Substitutions in a minibinder against a bacterial RloB domain-containing protein

The target was a bacterial RloB domain-containing protein. Its site consisted mostly of loops, with tryptophan and proline rings set among polar groups. All structures and binding outcomes here came from computation, and none was measured.

Target sequence: MAKRRGRSPRKDKPLGRSSGHLTPKRTFLVFCEGKRTEPDYLKALKRESAVRDIAAVEIKVDDIQGVPLTLVGAAVEARALAQNSEVDEVWCLFDVEWPNNHPDLEQARNLAGDKNVHVAISNPCFELWLALHFQDQTAWLNNDQADQLLRRHDNSEGKGLDGTTYMPHRAEASRRARALDHKHSKDGTHFPHDNPSSGMYMFLESINQSPKDQR

Starting binder, 69 residues: QERPLPPEVLERLFALVDLVAHHGKEMSREEIEESIAIFESFLAEAEAARNENRIAEAQNFIEYGRSLL

Predicted starting complex, target first:
């Protein structure tokens, strides 16, 4: 008989701990709003060989509400139900949004912190994080202005995000986002007025840390 | 050559940004025009300080305020 492919419907081993024959991967449970852009980016990220070899990333999309406090609430429930041997970190990705801020942003941050859920907050929005893959941006901007900035580099909006075009630039995006945090600290600008910024670099940094021989 | 803006100017700016963030779609035309005037004053402060980042920010605030009219 020919070699069989596609036996994925039958699983003999736990998910997230891919083999048990070798060093276990770290498992990340990532909650994001029910948008196409964030999940498409995360799918490209998890498929990168440098990421796939060291981490399992499970993407959860909030298909009900789409506000930070509700998203964090769902993540907290998942954290509480998961055994530590199954999930190493739980992350929430959400936006501040300008001009109209999401409600209860500080409450969402505090709840996540109290319940060992990490946040990656993009200010004003995730499109700012995407734009940092291609250029610097240091001046305040609203959501529409961030979208216009991104469109100079990426016109794929009608068919979803091709996340693979971002992956080669993610280290540079992280450098730019870290520099923005430095700028806001120097200027005395604090959340939610730390526009622009993105905590996505902290999420990427956490993925790149291995419990063992990470190169 | 570039100088930071005074903290009291930034405090007034942040208060206005918060007001717009919570009530922007409900603001009257007069309130929006007053907000634009404050953003224009911030622009003048940024220009006097030769602070390119704050100039760009003020321009973005003014653009947003005008889009509400």
């Amino acid at each position: 008989m020919a070699k069989r492919r596609g036996r994925s419907p039958r699983k003999d081993k736990p998910l997230g701990r891919s083999s048990g024959h070798l060093t276990p991967k770290r498992t990340f449970l990532v909650f994001c709003e029910g948008k196409r852009t964030e999940p498409d980016y995360l799918k490209a990220l998890k498929r990168e060989s440098a990421v796939r070899d060291i981490a399992a990333v499970e993407i959860k999309v909030d298909d009900i509400q789409g506000v930070p406090l509700t998203l964090v609430g769902a993540a907290v429930e998942a954290r509480a139900l998961a055994q530590n041997s199954e999930v190493d970190e739980v992350w929430c990705l959400f936006d501040v949004e300008w001009p109209n801020n999401h409600p209860d942003l500080e409450q969402a941050r505090n709840l996540a912190g109290d319940k060992n859920v990490h946040v990656a907050i993009s200010n004003p929005c995730f499109e700012l994080w995407l734009a940092l893959h291609f250029q610097d941006q240091t001046a305040w901007l609203n959501n529409d202005q961030a979208d216009q900035l991104l469109r100079r580099h990426d016109n794929s909006e009608g068919k979803g995000l091709d996340g693979t075009t971002y992956m080669p630039h993610r280290a540079e995006a992280s450098r730019r986002a870290r520099a923005l945090d430095h700028k806001h600290s120097k200027d005395g600008t604090h959340f939610p007025h730390d526009n622009p910024s993105s905590g996505m670099y902290m999420f990427l940094e956490s993925i790149n840390q291995s419990p063992k021989d990470q190169r | 050559q570039e100088r930071p803006l005074p903290p009291e100017v930034l405090e007034r700016l942040f208060a206005l940004v918060d007001l717009v963030a919570h009530h922007g779609k409900e603001m009257s035309r007069e309130e929006i025009e007053e907000s634009i005037a404050i953003f224009e004053s911030f622009l003048a402060e940024a220009e006097a300080a030769r602070n390119e980042n704050r100039i760009a920010e003020a321009q973005n605030f003014i653009e947003y305020g005008r889009s509400l009219l």

On binder helix 1, F14 and D18 met target H193, while V17 and A21 lay against target W98. On helix 3, E57, N60 and F61 gathered around target W140, flanked by polar contacts. Each candidate was made from the best design so far, called the working design.

1. The first candidate combined V to F at position 17, N to E at 53, N to S at 60 and F to D at 61, and was predicted to bind less strongly than the start. The binder moved, with its F17 leaving target W98 for a patch around target F31 and L71. Helix 3 lost its hold on target T138, W140 and Q145, so the starting design stayed.

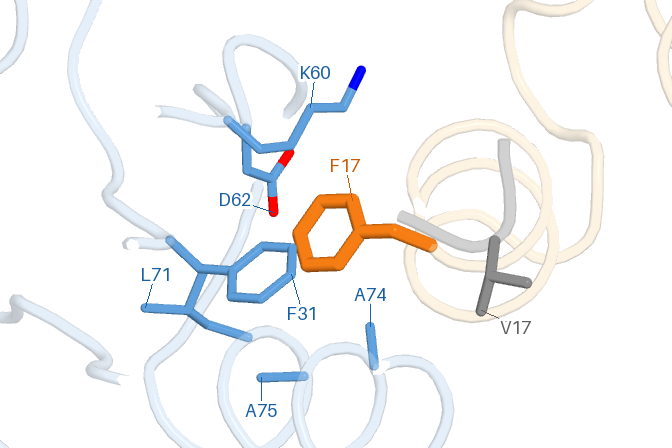
V to F at position 17, with the old side chain gray, the new one orange, and target residues including F31, K60 and L71 blue. Throughout, dashed lines are the polar contacts of just the one model drawn; the text follows the consensus of the predictions, so the two can differ.

2. With A to S at position 21 and A to R at 44, predicted binding came out stronger, and this became the working design. Binder S21 rested against target W98 and P99 just as alanine had, and position 44 on helix 2 made no lasting contact either way. The contacts did not explain the gain.

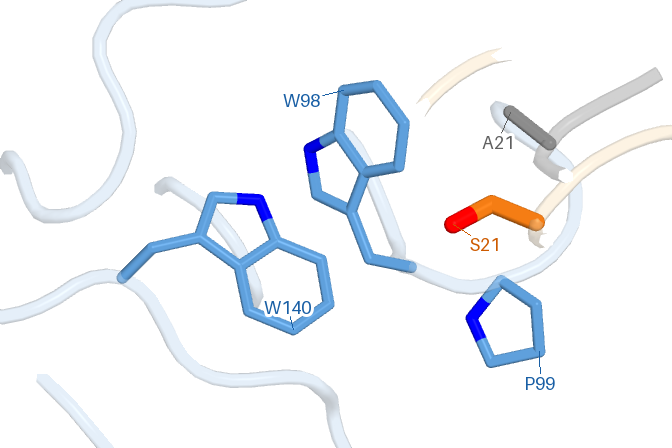
A to S at position 21, with target W98, P99 and W140.

3. Introducing D to N at position 18 and E to R at 57 sharply lowered predicted binding, and the binder could not be placed reliably. Its D18 had hydrogen-bonded to target H193, and its E57 to the backbone of target W140. Neutralizing one acid or swapping the other for a long cation could have disrupted those bonds.

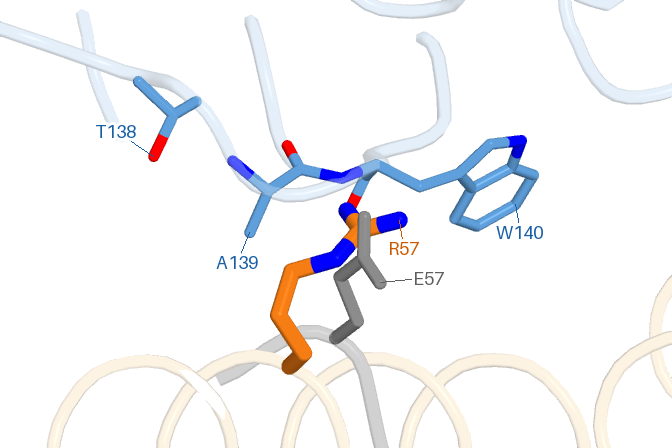
E to R at position 57, overlaid on the earlier pose beside target T138, A139 and W140.

4. The candidate with D to H at position 18, N to L at both 53 and 60, and E to S at 63 was predicted to bind far less strongly than the working design. No dependable pose emerged. Leucine side chains cannot replace the asparagines' hydrogen bonds to target T138, A139 and W140, though the bonds to target H193 and Q145 were also at stake.

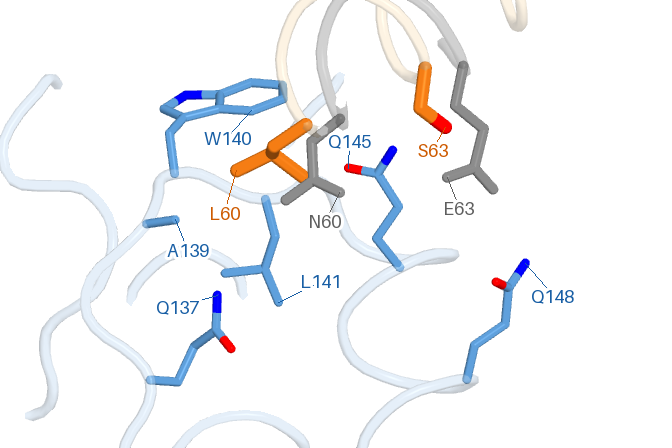
N to L at position 60 and E to S at 63, overlaid on the earlier pose near target W140 and Q145.

5. With D to E at position 18, N to V at 53, R to K at 54 and N to E at 60, modelled binding came out far weaker, and the placement was uncertain. Even the conservative substitutions altered side-chain geometry, perhaps upsetting binder D18's bond to target H193 or binder R54's salt bridge with target D187. Losing both asparagines was equally suspect.

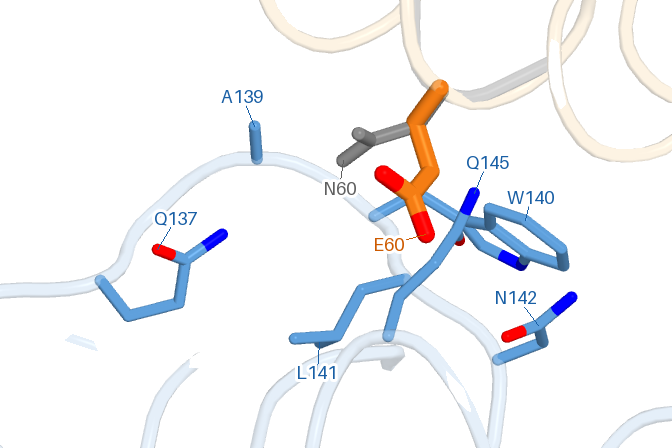
N to E at position 60, overlaid on the earlier pose near target W140, N142 and Q145.

6. Introducing E to I at position 57 and N to L at 60 greatly reduced expected binding and left no trustworthy pose. Both original residues had hydrogen-bonded to the backbone of target W140. Branched hydrocarbons at both positions may have fitted poorly or left that backbone without a polar partner.

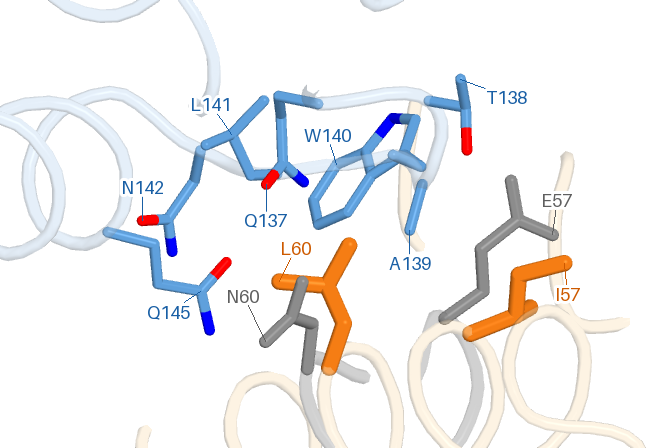
E to I at position 57 and N to L at 60, overlaid on the earlier pose near target A139, W140 and Q145.

7. The candidate with E to M at position 57 and N to Q at 60 was predicted to bind more strongly and became the working design. Both residues gave up their hydrogen bonds to target W140 but lay against it, with Q60 also reaching target N142. The pose shifted: binder S21 now bonded to the backbone of target P99 and N101, and binder E2 formed a salt bridge with target K183. The gain may have come from this wider resettling.

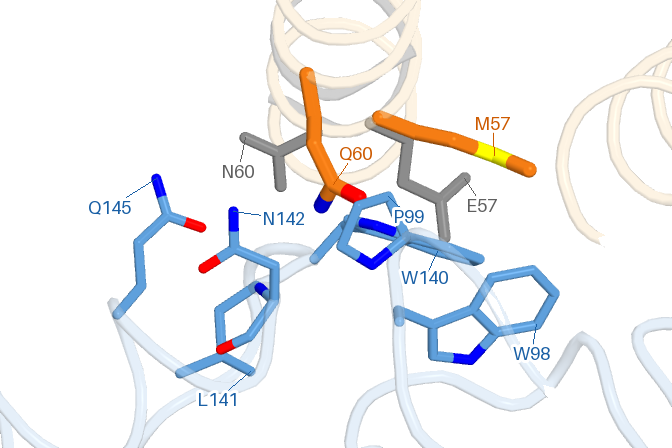
E to M at position 57 and N to Q at 60, with target W140, N142 and Q145.

8. With F to Y at position 14, H to Q at 22, M to E at 57 and Q to S at 60, computed binding came out far weaker. Binder Y14 still met target H193, and E57 and S60 still met target W140. However, binder positions 21 and 22 lost their hydrogen bonds to the target loop carrying P99 and N101, a plausible cost.

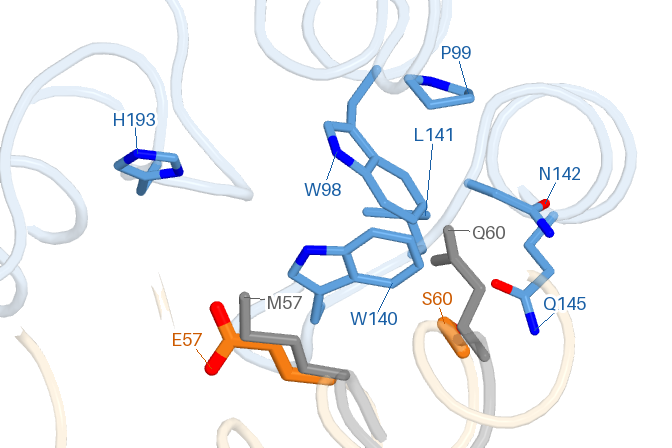
M to E at position 57 and Q to S at 60, with target W98, W140 and N142.

9. Introducing N to G at position 53 and F to Y at 61 lowered predicted binding steeply. Binder N53 had bonded to the backbone of target T138 and N195, whereas glycine only grazed the site and may have loosened the helix. Binder Y61 kept contact with target W98 and W140 but lost P99. Either substitution could have been responsible.

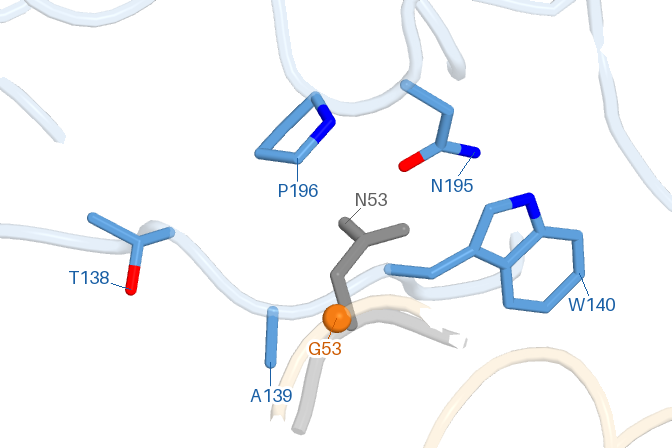
N to G at position 53, with target T138, W140 and N195.

10. The candidate with V to M at position 17 and Y to L at 64 was predicted to bind far less strongly. The longer methionine traded target W98 for W140 and H193. Leucine kept neither the tyrosine's contact with target P99 nor its hydrogen bond to N100, and binder S21 and H22 lost their bonds too, suggesting that this target loop was an important anchor.

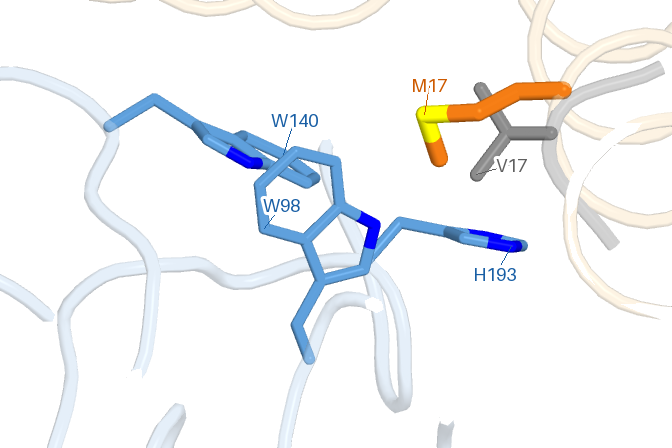
V to M at position 17, with target W98, W140 and H193.

11. With H to V at position 22 and M to D at 57, modelled binding came out weaker. Valine touched target P99 in place of N101 and P103, and the shifted pose lost binder E2's salt bridge. Aspartate restored a hydrogen bond to the backbone of target W140, apparently too little to compensate.

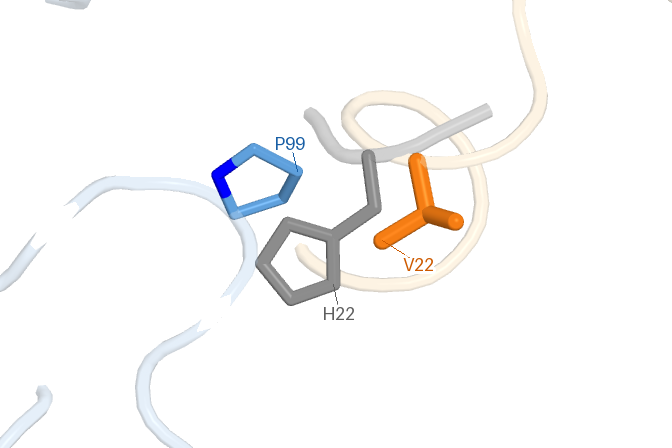
H to V at position 22, with target P99.

12. Introducing F to Y at position 14 and H to Q at 22 greatly lowered predicted binding, even without the helix 3 substitutions of candidate 8. Binder Y14 stayed against target H193, but Q22 merely brushed target N101, to which histidine had hydrogen-bonded. Binder V17 lost target W98 and binder S21 lost its backbone partners, suggesting that helix 1 sat less snugly.

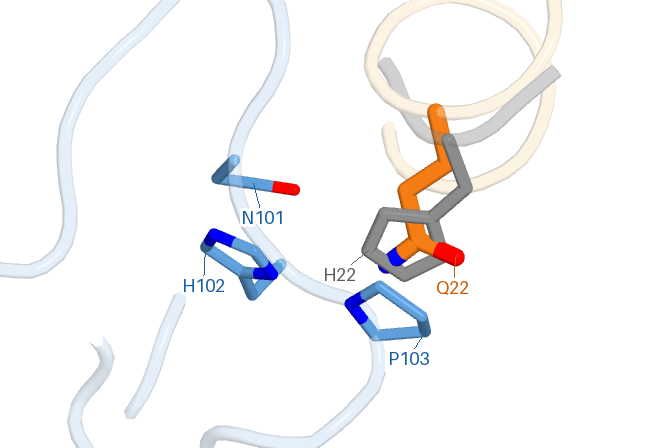
H to Q at position 22, with target N101, H102 and P103.

13. The candidate with I to E at position 38, S to G at 41, M to L at 57 and Q to N at 60 was predicted to bind more strongly, and all four substitutions were carried forward. Binder L57 and N60 remained against target W140, and the shorter amide added hydrogen bonds to target N142 and Q145. Those bonds offered a likely explanation, although positions 38 and 41, which made no steady contact, could have helped indirectly.

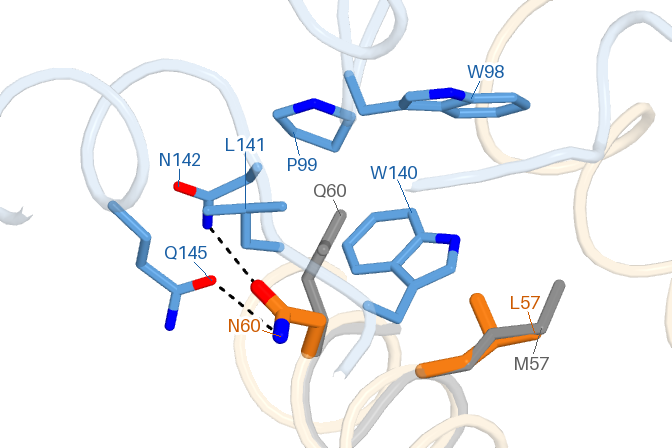
M to L at position 57 and Q to N at 60, with target W140, N142 and Q145.

14. With F to H at position 14 and S to A at 21, predicted binding came out about equal, so the working design stayed. Histidine kept contact with target H193 but lost T189. Alanine kept target W98 but lost the bonds to P99 and N101, suggesting that these were dispensable here.

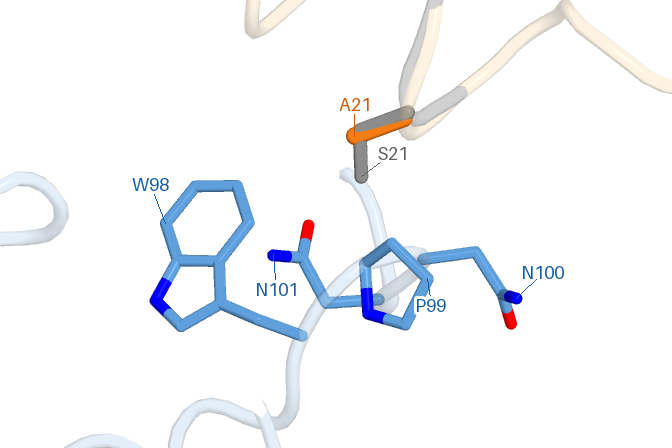
S to A at position 21, with target W98, P99 and N101.

15. Introducing H to N at position 22 and A to N at 56 left expected binding about the same, and neither was kept. Binder N22 only skimmed target N101 and P103, while N56 added a backbone hydrogen bond to alanine's contact with target W140. A loss and a gain may have cancelled.

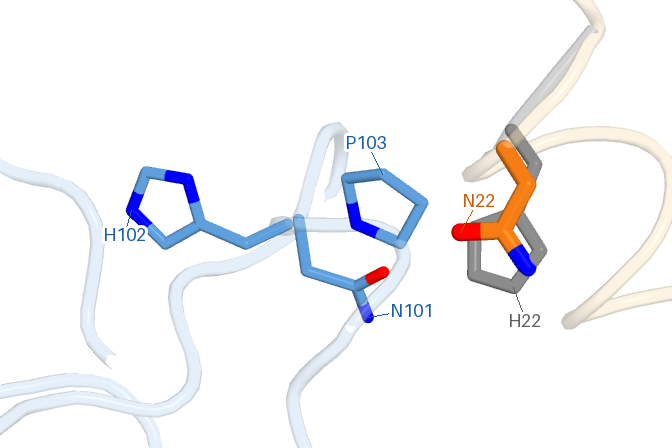
H to N at position 22, with target N101, H102 and P103.

The best design overall was candidate 13, predicted to bind far more strongly than the start. It carried A to S at position 21, I to E at 38, S to G at 41, A to R at 44 and E to L at 57, with position 60 back to asparagine.

Final sequence: QERPLPPEVLERLFALVDLVSHHGKEMSREEIEESIAEFEGFLREAEAARNENRIALAQNFIEYGRSLL

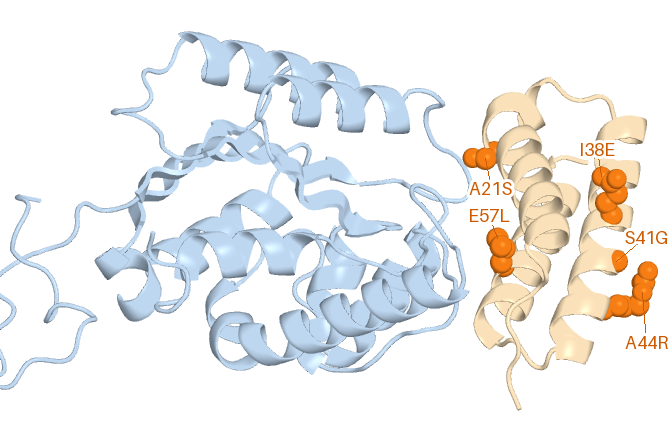
The final complex, with the target pale blue, the binder pale orange, and side chains that differ from the start as orange spheres.

The predictions favored a binder that covered target W98 and W140 and hydrogen-bonded to the surrounding loops. On binder helix 3, that meant leucine or methionine at 57, phenylalanine at 61, an amide at 60, asparagine at 53 for the target backbone, and tyrosine at 64 for target P99 and N100. On helix 1, it meant compact residues at 17 and 21 against target W98, phenylalanine or histidine at 14 and aspartate at 18 beside target H193, and histidine at 22 near target N101.

The predictions disfavored combinations that replaced binder D18 or N53, put leucine or glutamate at 60, enlarged position 17, or paired Y14 with Q22. Since every candidate changed several residues, these preferences for single positions remained inferences.